# Nanobody design against ribonuclease P protein component 4

The target is ribonuclease P protein component 4 from the TACK group.

Target sequence: MRELARERIDILFNMAVKVYPHNKELARRYVFLAFKIAMRARIRIPRRWRWRYCKKCFSPMIPGVNALVRIKPKGESYIVIHCLDCGNIYRIPLKRRDRGR

Starting nanobody, numbered sequentially along the chain: QVQLVESGGGLVQPGGSLRLSCVDSRSISGDYMGNWYRQAPGKERELVAALLFDGVPIYADSVKGRFTISRDNAKNTVYLQMRDLKPEDTAVYYCNLIYDDDDDDDPWGQGTQVTVSS

Modelled complex:
């Protein structure tokens, strides 16, 4: 059951990315459905997609198309993803911080 | 047991080039991200390049246009091609791989020293 849910989520995200240039609303519907499947199956969205959709507007975030992606190297090293469809900004650490304080 | 090995560092003159390699001894199936960090003496370790799961490269502004991150999945290797090296690029360079289904926090390796001096 969980493996089937992961397969469906992957299919929906791929469809969302493919359709986005032609139908943004349909792309959002695919992403939202993938999100709902993950919630019902009590699984996390796979890491490869977790940072590739906007949790506010459910647009797929496609670098160079509707998302700006940059590195913030000083201080905390992380990726910044800016959803251009709704303006929301995400900060994603790539390596977990050192465990010692 | 698991060990990431960085290599390819050395001493170069300003304007020179080096290609760093990051090899993971694990037999990997599935998607992963490759990341390169650097740390100069007395400074914080900083992220300079990342390769997203789908192969999209992202760079810090300080290296954009000069560094190229790539991978060879057949060899489980991530590369950092550095061109037009400057004295401020002098640092120990470290790699990190992030796998789709792995949340473990790997220890840093020894890194590879890059020294740029005239």
């Amino acid at each position: 059951m969980r493996e089937l849910a992961r397969e469906r989520i992957d299919i929906l995200f791929n469809m969302a990315v493919k359709v986005y240039p032609h139908n943004k609303e349909l792309a959002r519907r695919y992403v939202f459905l993938a999100f709902k499947i993950a919630m019902r199956a009590r699984i996390r969205i796979p890491r490869r997609w977790r940072w590739r959709y906007c949790k506010k507007c459910f647009s797929p975030m496609i670098p160079g198309v509707n998302a700006l992606v940059r590195i913030k190297p000083k201080g905390e090293s992380y990726i910044v993803i800016h959803c251009l469809d709704c303006g929301n900004i995400y900060r994603i650490p790539l390596k977990r911080r050192d465990r010692g304080r | 047991q698991v060990q990431l090995v960085e290599s390819g560092g050395g001493l170069v003159q300003p304007g020179g080039s080096l290609r760093l390699s990051c090899v993971d001894s694990r037999s990997i199936s599935g998607d992963y991200m490759g990341n390169w960090y650097r740390q100069a003496p007395g400074k914080e370790r900083e992220l300079v390049a990342a390769l997203l799961f789908d192969g999209v490269p992202i760079y810090a502004d300080s290296v954009k246009g000069r560094f190229t991150i790539s991978r060879d999945n057949a060899k489980n290797t991530v590369y950092l091609q550095m061109r037009d090296l400057k004295p401020e690029d002098t640092a120990v360079y470290y790699c990190n791989l992030i796998y789709d289904d792995d949340d473990d926090d790997d220890p840093w390796g020894q890194g590879t020293q890059v020294t740029v001096s005239s």

All structures and binding effects here are predictions from computer-built interfaces, not measurements.

1. The starting nanobody is the first baseline. D104G removes a CDR3 side chain that only grazes the target's Arg96. Computed binding is essentially unchanged, and the baseline stays. The glycine makes no lasting contact, so this aspartate appears dispensable.

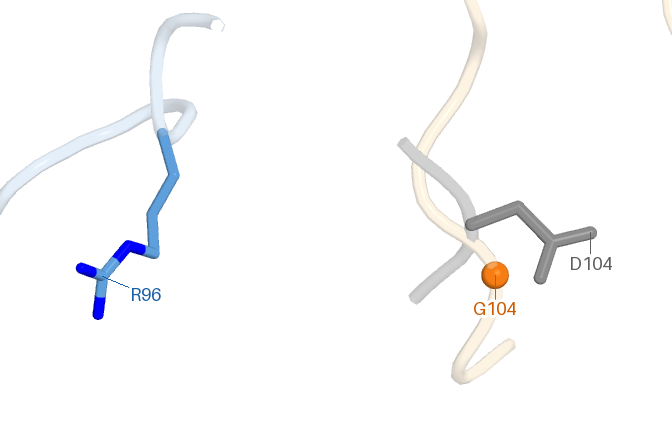
D104G beside target Arg96, with the old side chain in gray, the new one in orange and target residues in blue. In every panel, a dashed line is a polar contact in that particular model; the description keeps to bonds found in a majority of the models.

2. A50T changes a CDR2 alanine that brushes target Ile71, Ile79 and Leu94, while I98D changes a CDR3 isoleucine resting on target Arg47 and Leu94. Predicted binding holds level, and neither is kept. The threonine packs on Ile79, and the aspartate forms a salt bridge with Arg47 and lies against target Lys95. However, binder residues 100, 102 and 103 lose polar bonds to target Arg47 or Arg48, which may cancel the benefit.

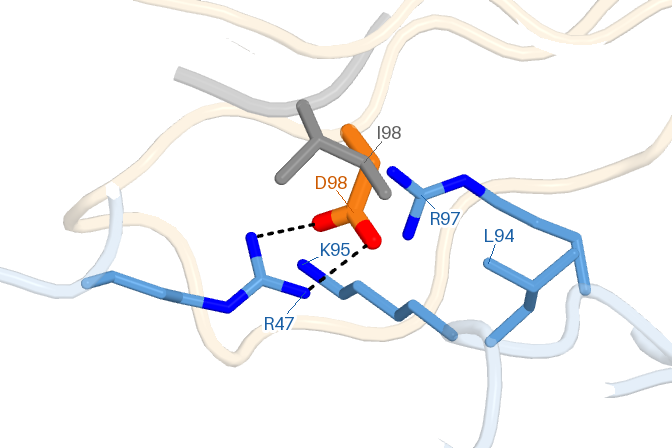
I98D with target Arg47, Leu94, Lys95 and Arg97.

3. G30S alters a CDR1 glycine with no regular target contact, and I58F enlarges a CDR2 residue seated on target Val69, Arg70 and Ile71. The result is a large predicted loss, with no reliable pose. A phenyl ring may be too bulky for that strand of the target, though losing the glycine's flexibility could also matter.

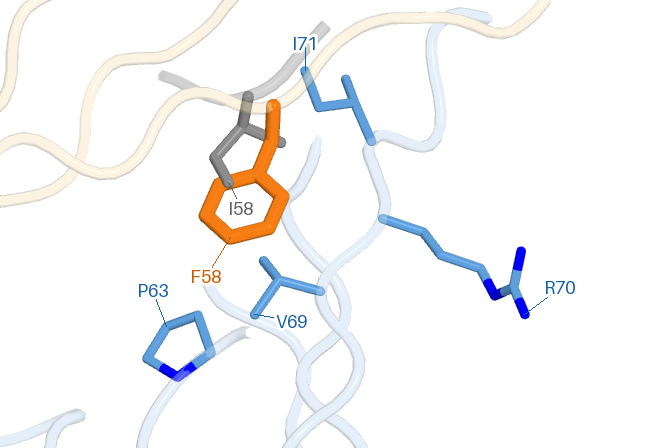
I58F with target Pro63, Val69, Arg70 and Ile71.

4. D105W replaces a CDR3 aspartate lying against target Arg96. Computed binding goes down, and the nanobody cannot be placed with confidence. This single change suggests that a small acid suits the target's basic tail better than a large aromatic ring does.

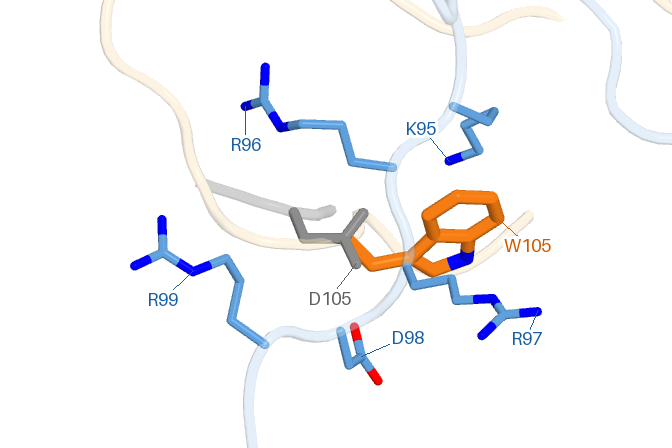
D105W with the target stretch from Lys95 to Arg99.

5. V56E adds charge at a CDR2 position in faint contact with target Pro63, and I98P replaces the isoleucine on target Arg47 and Leu94. Predicted binding falls sharply, and the pose is uncertain. Position 98 accepted aspartate in variant 2, so losing the isoleucine is an unlikely explanation by itself. Proline may distort CDR3, or glutamate may sit poorly by the nonpolar Pro63.

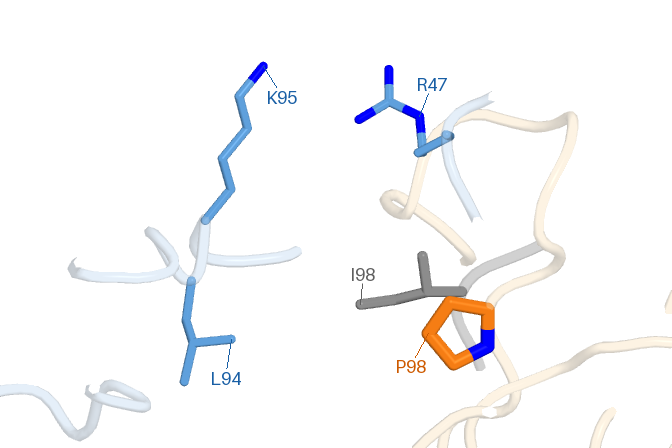
I98P with target Arg47, Leu94 and Lys95.

6. M33F replaces the CDR1 methionine packed against target Trp51, and Y99F strips the hydroxyl from a tyrosine at the edge of target Arg47. The pair gives a large predicted loss and no dependable pose. A rigid ring may fit against Trp51 less well than flexible methionine, but the two changes cannot be separated.

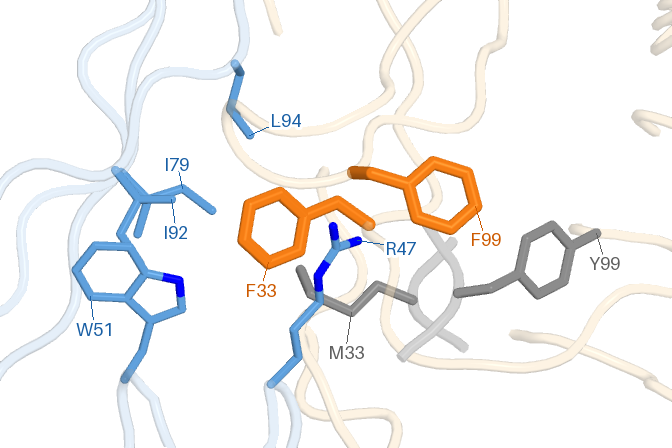
M33F and Y99F with target Arg47, Trp51, Ile79, Ile92 and Leu94.

7. I58V trims one carbon from the isoleucine on target Val69, Arg70 and Ile71. This is a predicted gain, and the variant becomes the baseline. Valine keeps the same partners, so the contacts alone do not explain it. A shorter branched side chain may simply fit more comfortably, consistent with variant 3.

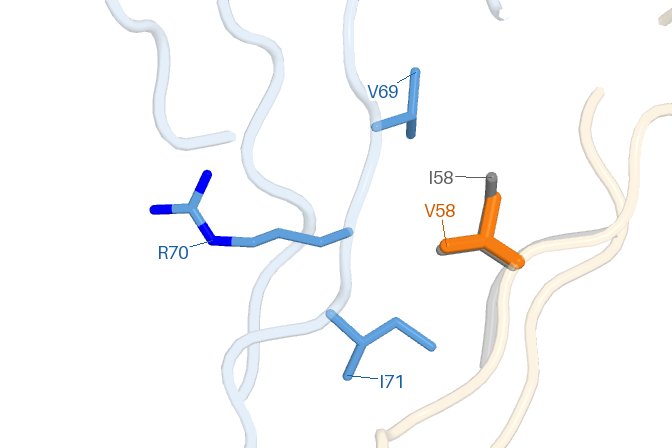
I58V with target Val69, Arg70 and Ile71.

8. V58Y puts a ring at that same site, and N96Y puts another where the binder's asparagine meets target Lys95. Computed binding drops steeply, leaving no trustworthy pose. Both aromatic replacements at position 58 now accompany large losses. That points to limited room, although each came with a second change.

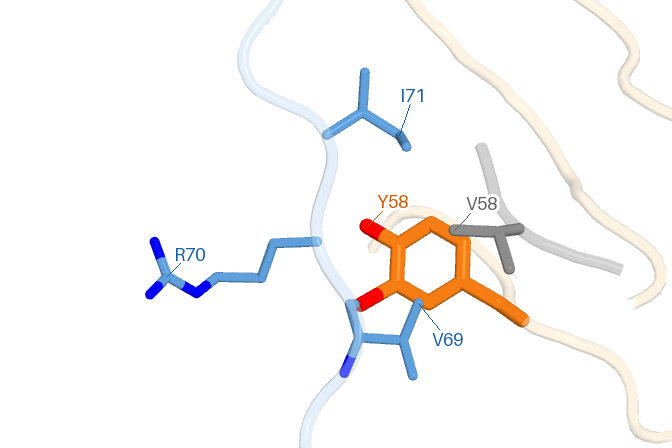
V58Y with target Val69, Arg70 and Ile71.

9. N96D makes the binder residue beside target Lys95 acidic. D100A removes an aspartate that forms a salt bridge with target Arg48 and hydrogen-bonds to the backbone of Arg47 and Arg48. The prediction hardly moves, so the baseline stands. The new aspartate pairs with Lys95, while the alanine only skims the two arginines. One salt bridge plausibly makes up for the other.

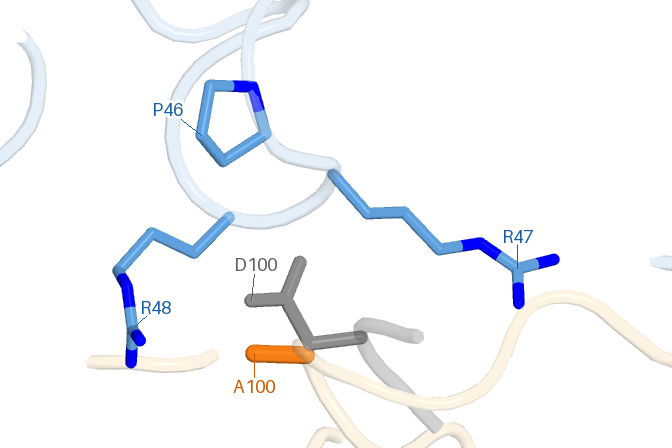
D100A with target Pro46, Arg47 and Arg48.

10. F53R replaces the CDR2 phenylalanine packed on target Arg47 and Arg48, and D102E lengthens a residue whose backbone hydrogen-bonds to Arg47. A large predicted loss follows, and the pose shifts. The glutamate bonds to target Arg44 and Lys95, but the new arginine finds no stable partner, and binder Ile98 leaves Arg47. A positive charge facing target arginines is a likely cause.

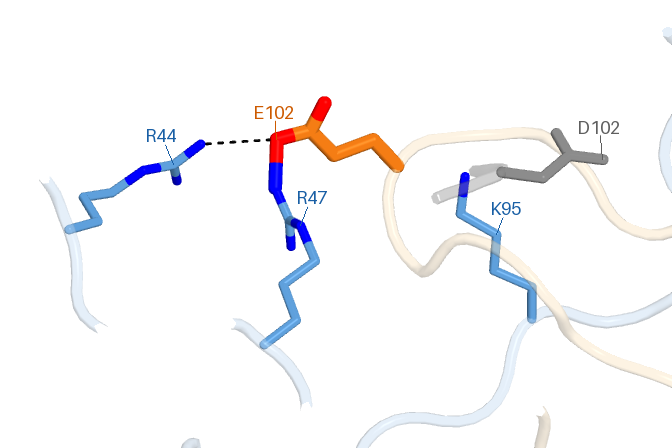
D102E with target Arg44, Arg47 and Lys95, the old binder laid onto the new pose.

11. V56G removes the side chain that grazes target Pro63, and D103N neutralizes an aspartate salt-bridged to target Arg44 and Arg47. Computed binding goes far down, with no convincing pose. Asparagine keeps the shape but not the charge, so weaker attraction to the arginines may be responsible. The glycine could also loosen CDR2.

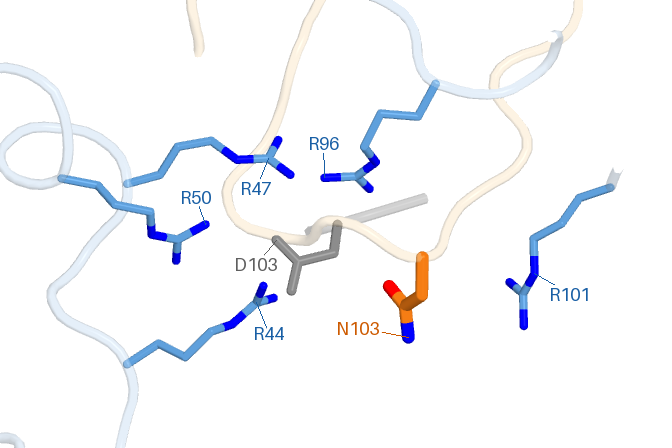
D103N with target Arg44, Arg47, Arg50 and Arg96, the variant laid onto the earlier pose.

12. D100Q replaces the aspartate bonded to target Arg47 and Arg48, and D101Y replaces a neighbor with no persistent contact. Computed binding goes up, and both changes enter the baseline. Glutamine gives up the salt bridge but keeps hydrogen bonds to the backbone of both arginines and packs on target Pro46 and Arg47. The tyrosine lightly touches target Arg6 and Arg48, and the backbone of binder Tyr99 now bonds to Arg47. A closer fit along this loop seems to outweigh the lost charges.

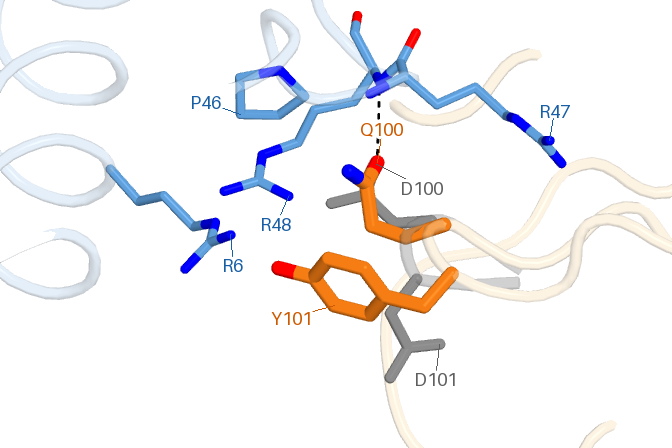
D100Q and D101Y with target Arg6, Pro46, Arg47 and Arg48.

13. D54G removes a CDR2 salt bridge to target Arg52, and V56T adds a hydroxyl to the residue now resting on target Pro63. Together they yield a predicted gain and become the baseline. Threonine stays on Pro63, while glycine just reaches target Arg48. Binder Met33 and Phe53 gain packing on target Trp51, and the Phe53 backbone bonds to Arg52, although Ile98 and Gln100 shed some contacts. Glycine may let CDR2 settle closer, but neither change is tested alone.

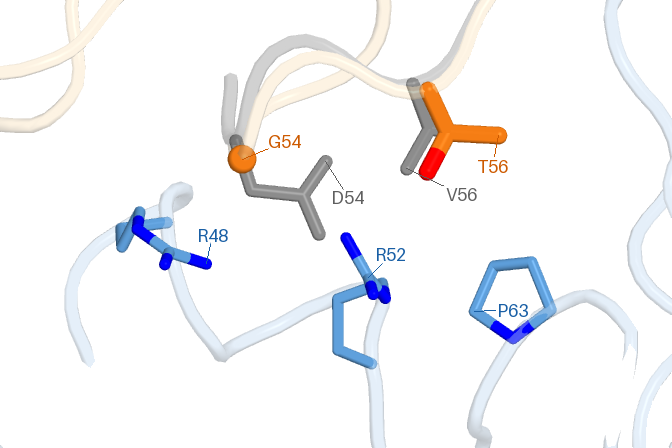
V56T and D54G with target Arg48, Arg52 and Pro63.

14. Q100L replaces the glutamine that lies on target Arg48 and pairs backbones with Arg47. Y101D restores aspartate where the tyrosine now packs on target Arg6 and Pro46. The predicted loss is large, and no reliable pose emerges. Earlier baselines tolerated Asp101, so the trouble may be losing the ring's packing while also placing a bulky nonpolar residue against the arginine loop.

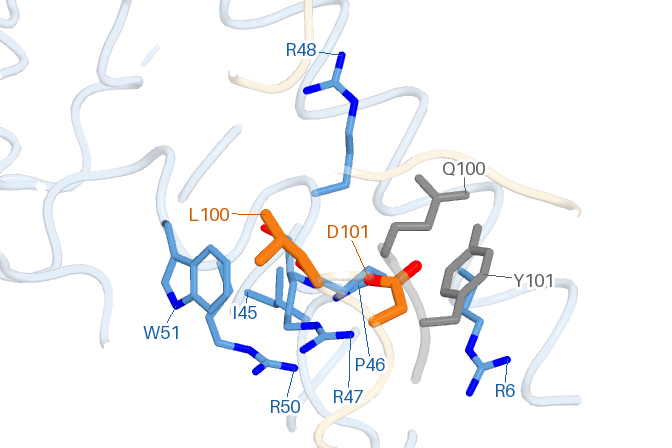
Q100L and Y101D with target Arg6, Pro46, Arg47 and Arg48, the variant laid onto the earlier pose.

15. F53R replaces the ring now packed on target Arg47, Arg48 and Trp51, and Y59I changes a tyrosine that scarcely reaches target Ile71. Computed binding falls a long way, and the placement is doubtful. F53R is shared with variant 10, which strengthens the inference that arginine is unsuited to this basic loop.

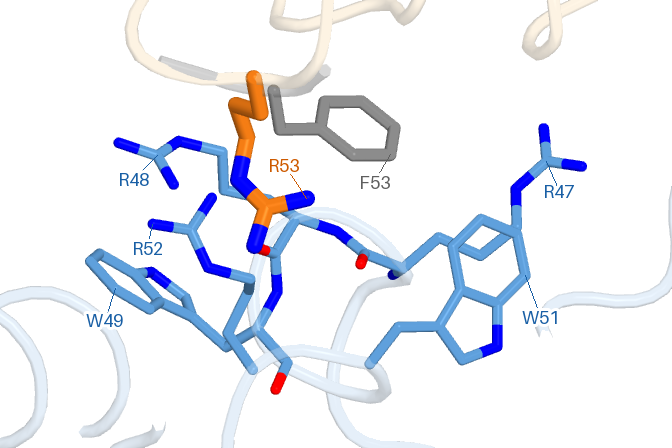
F53R with target Arg47, Arg48, Trp51 and Arg52, the variant laid onto the earlier pose.

16. N35D charges a CDR1 residue that brushes target Leu94, and D102I makes a residue now grazing target Arg47 hydrophobic. This brings a large predicted loss without a credible pose. Such light contacts do not explain it, though burying an acid near leucine or reshaping CDR3 might.

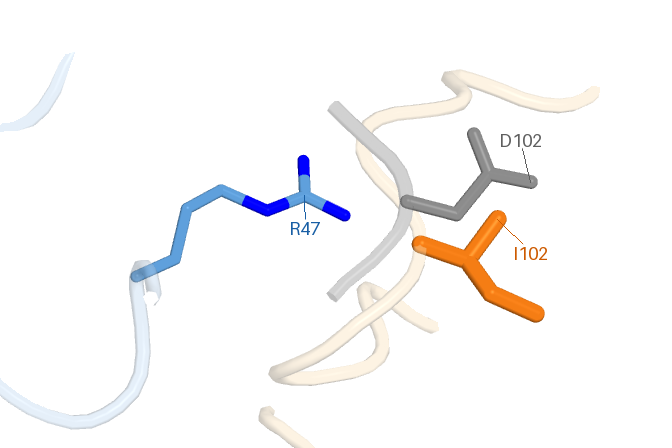
D102I with target Arg47, the variant laid onto the earlier pose.

17. Y59M changes the tyrosine at the fringe of target Ile71, and Y99W enlarges the one whose backbone bonds to target Arg47. Computed binding goes down. Methionine remains in faint contact, tryptophan loses the hydrogen bond, and binder Phe53 comes off target Trp51. The larger ring may disturb the fit around Arg47.

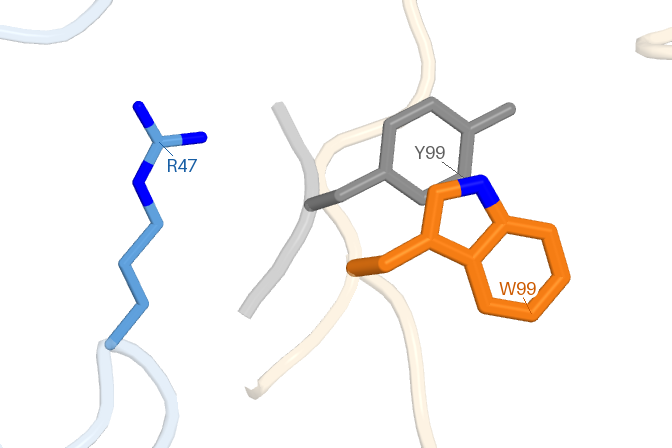
Y99W with target Arg47.

18. F53E puts an acid in place of the ring on target Arg47, Arg48 and Trp51, and Y99Q replaces the tyrosine bonded to Arg47. Predicted binding drops heavily as the pose shifts. Glutamine retains the backbone bond, and glutamate touches Arg47 and hydrogen-bonds to Trp51, but binder Met33 leaves Trp51 and Ile98 leaves Arg47. Since both charges at position 53 accompany large losses, the ring's packing probably matters more than charge matching.

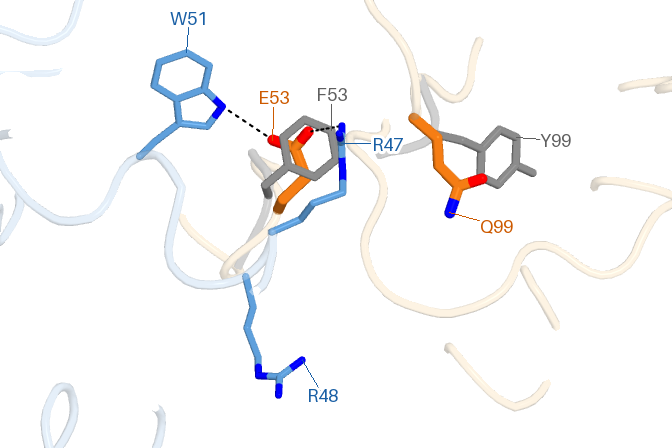
F53E and Y99Q with target Arg47, Arg48 and Trp51, the old binder laid onto the new pose.

19. Y59R replaces the tyrosine near target Ile71, and Y101K replaces the one on target Arg6 and Pro46. The outcome is a large predicted loss with a displaced pose. The arginine still only skims Ile71, and the lysine has no lasting partner. Binder Asp31 loses its salt bridge to target Arg48, and Met33 leaves Trp51. Added positive charge is probably repelled by this basic surface.

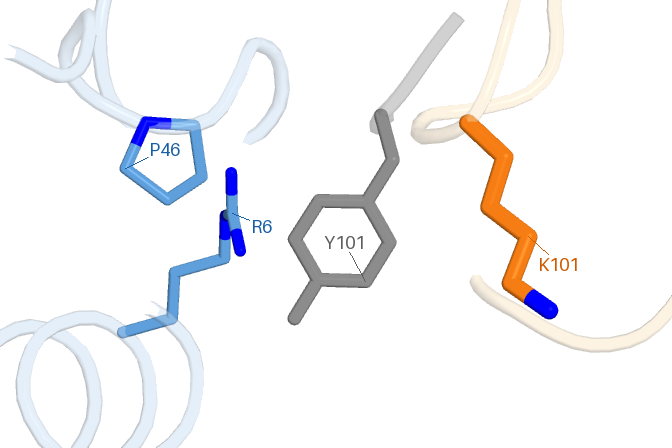
Y101K with target Arg6 and Pro46.

The best design is variant 13, which carries D54G, V56T, I58V, D100Q and D101Y. Its predicted binding is far better than that of the start, and its interface is modelled with confidence.

Final sequence: QVQLVESGGGLVQPGGSLRLSCVDSRSISGDYMGNWYRQAPGKERELVAALLFGGTPVYADSVKGRFTISRDNAKNTVYLQMRDLKPEDTAVYYCNLIYQYDDDDDPWGQGTQVTVSS

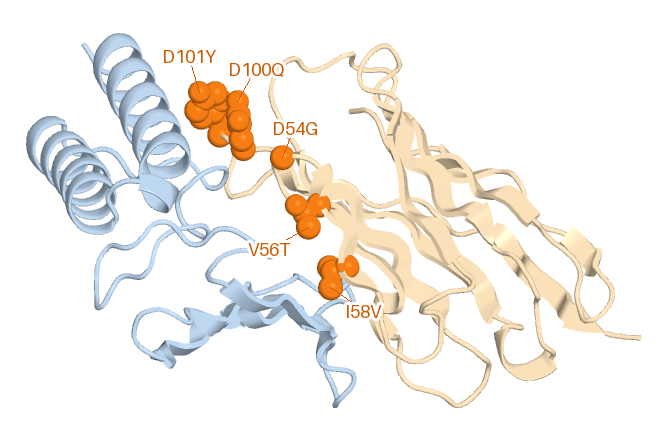
The final complex, with the target in pale blue, the binder in pale orange and the changed side chains as orange spheres.

The predictions favor close packing around the target's loop from Pro46 to Arg52. On the binder, that means an aromatic Phe53 against Arg47, Arg48 and Trp51, with Met33 and Ile98 also on Trp51 and an acidic Asp31 paired with Arg48. In CDR3, Tyr99 and a polar Gln100 make backbone hydrogen bonds to Arg47, while the Tyr101 ring covers target Arg6 and Pro46.

Elsewhere the predictions favor compact side chains: valine at binder position 58 on target Val69, Arg70 and Ile71, threonine at 56 on target Pro63, and glycine at 54. The binder's Leu47 and Leu52 add hydrophobic packing on the target's strands, and its Tyr94 and Trp108 lie along the basic tail.

The predictions argue against added positive charge, either charge at binder position 53, rings at 58 or 105, and proline at 98, though most of this evidence comes from paired changes. Although the target is rich in arginine, acids are not automatically favored, since both the later predicted gains give up a salt bridge while adding packing and backbone hydrogen bonds.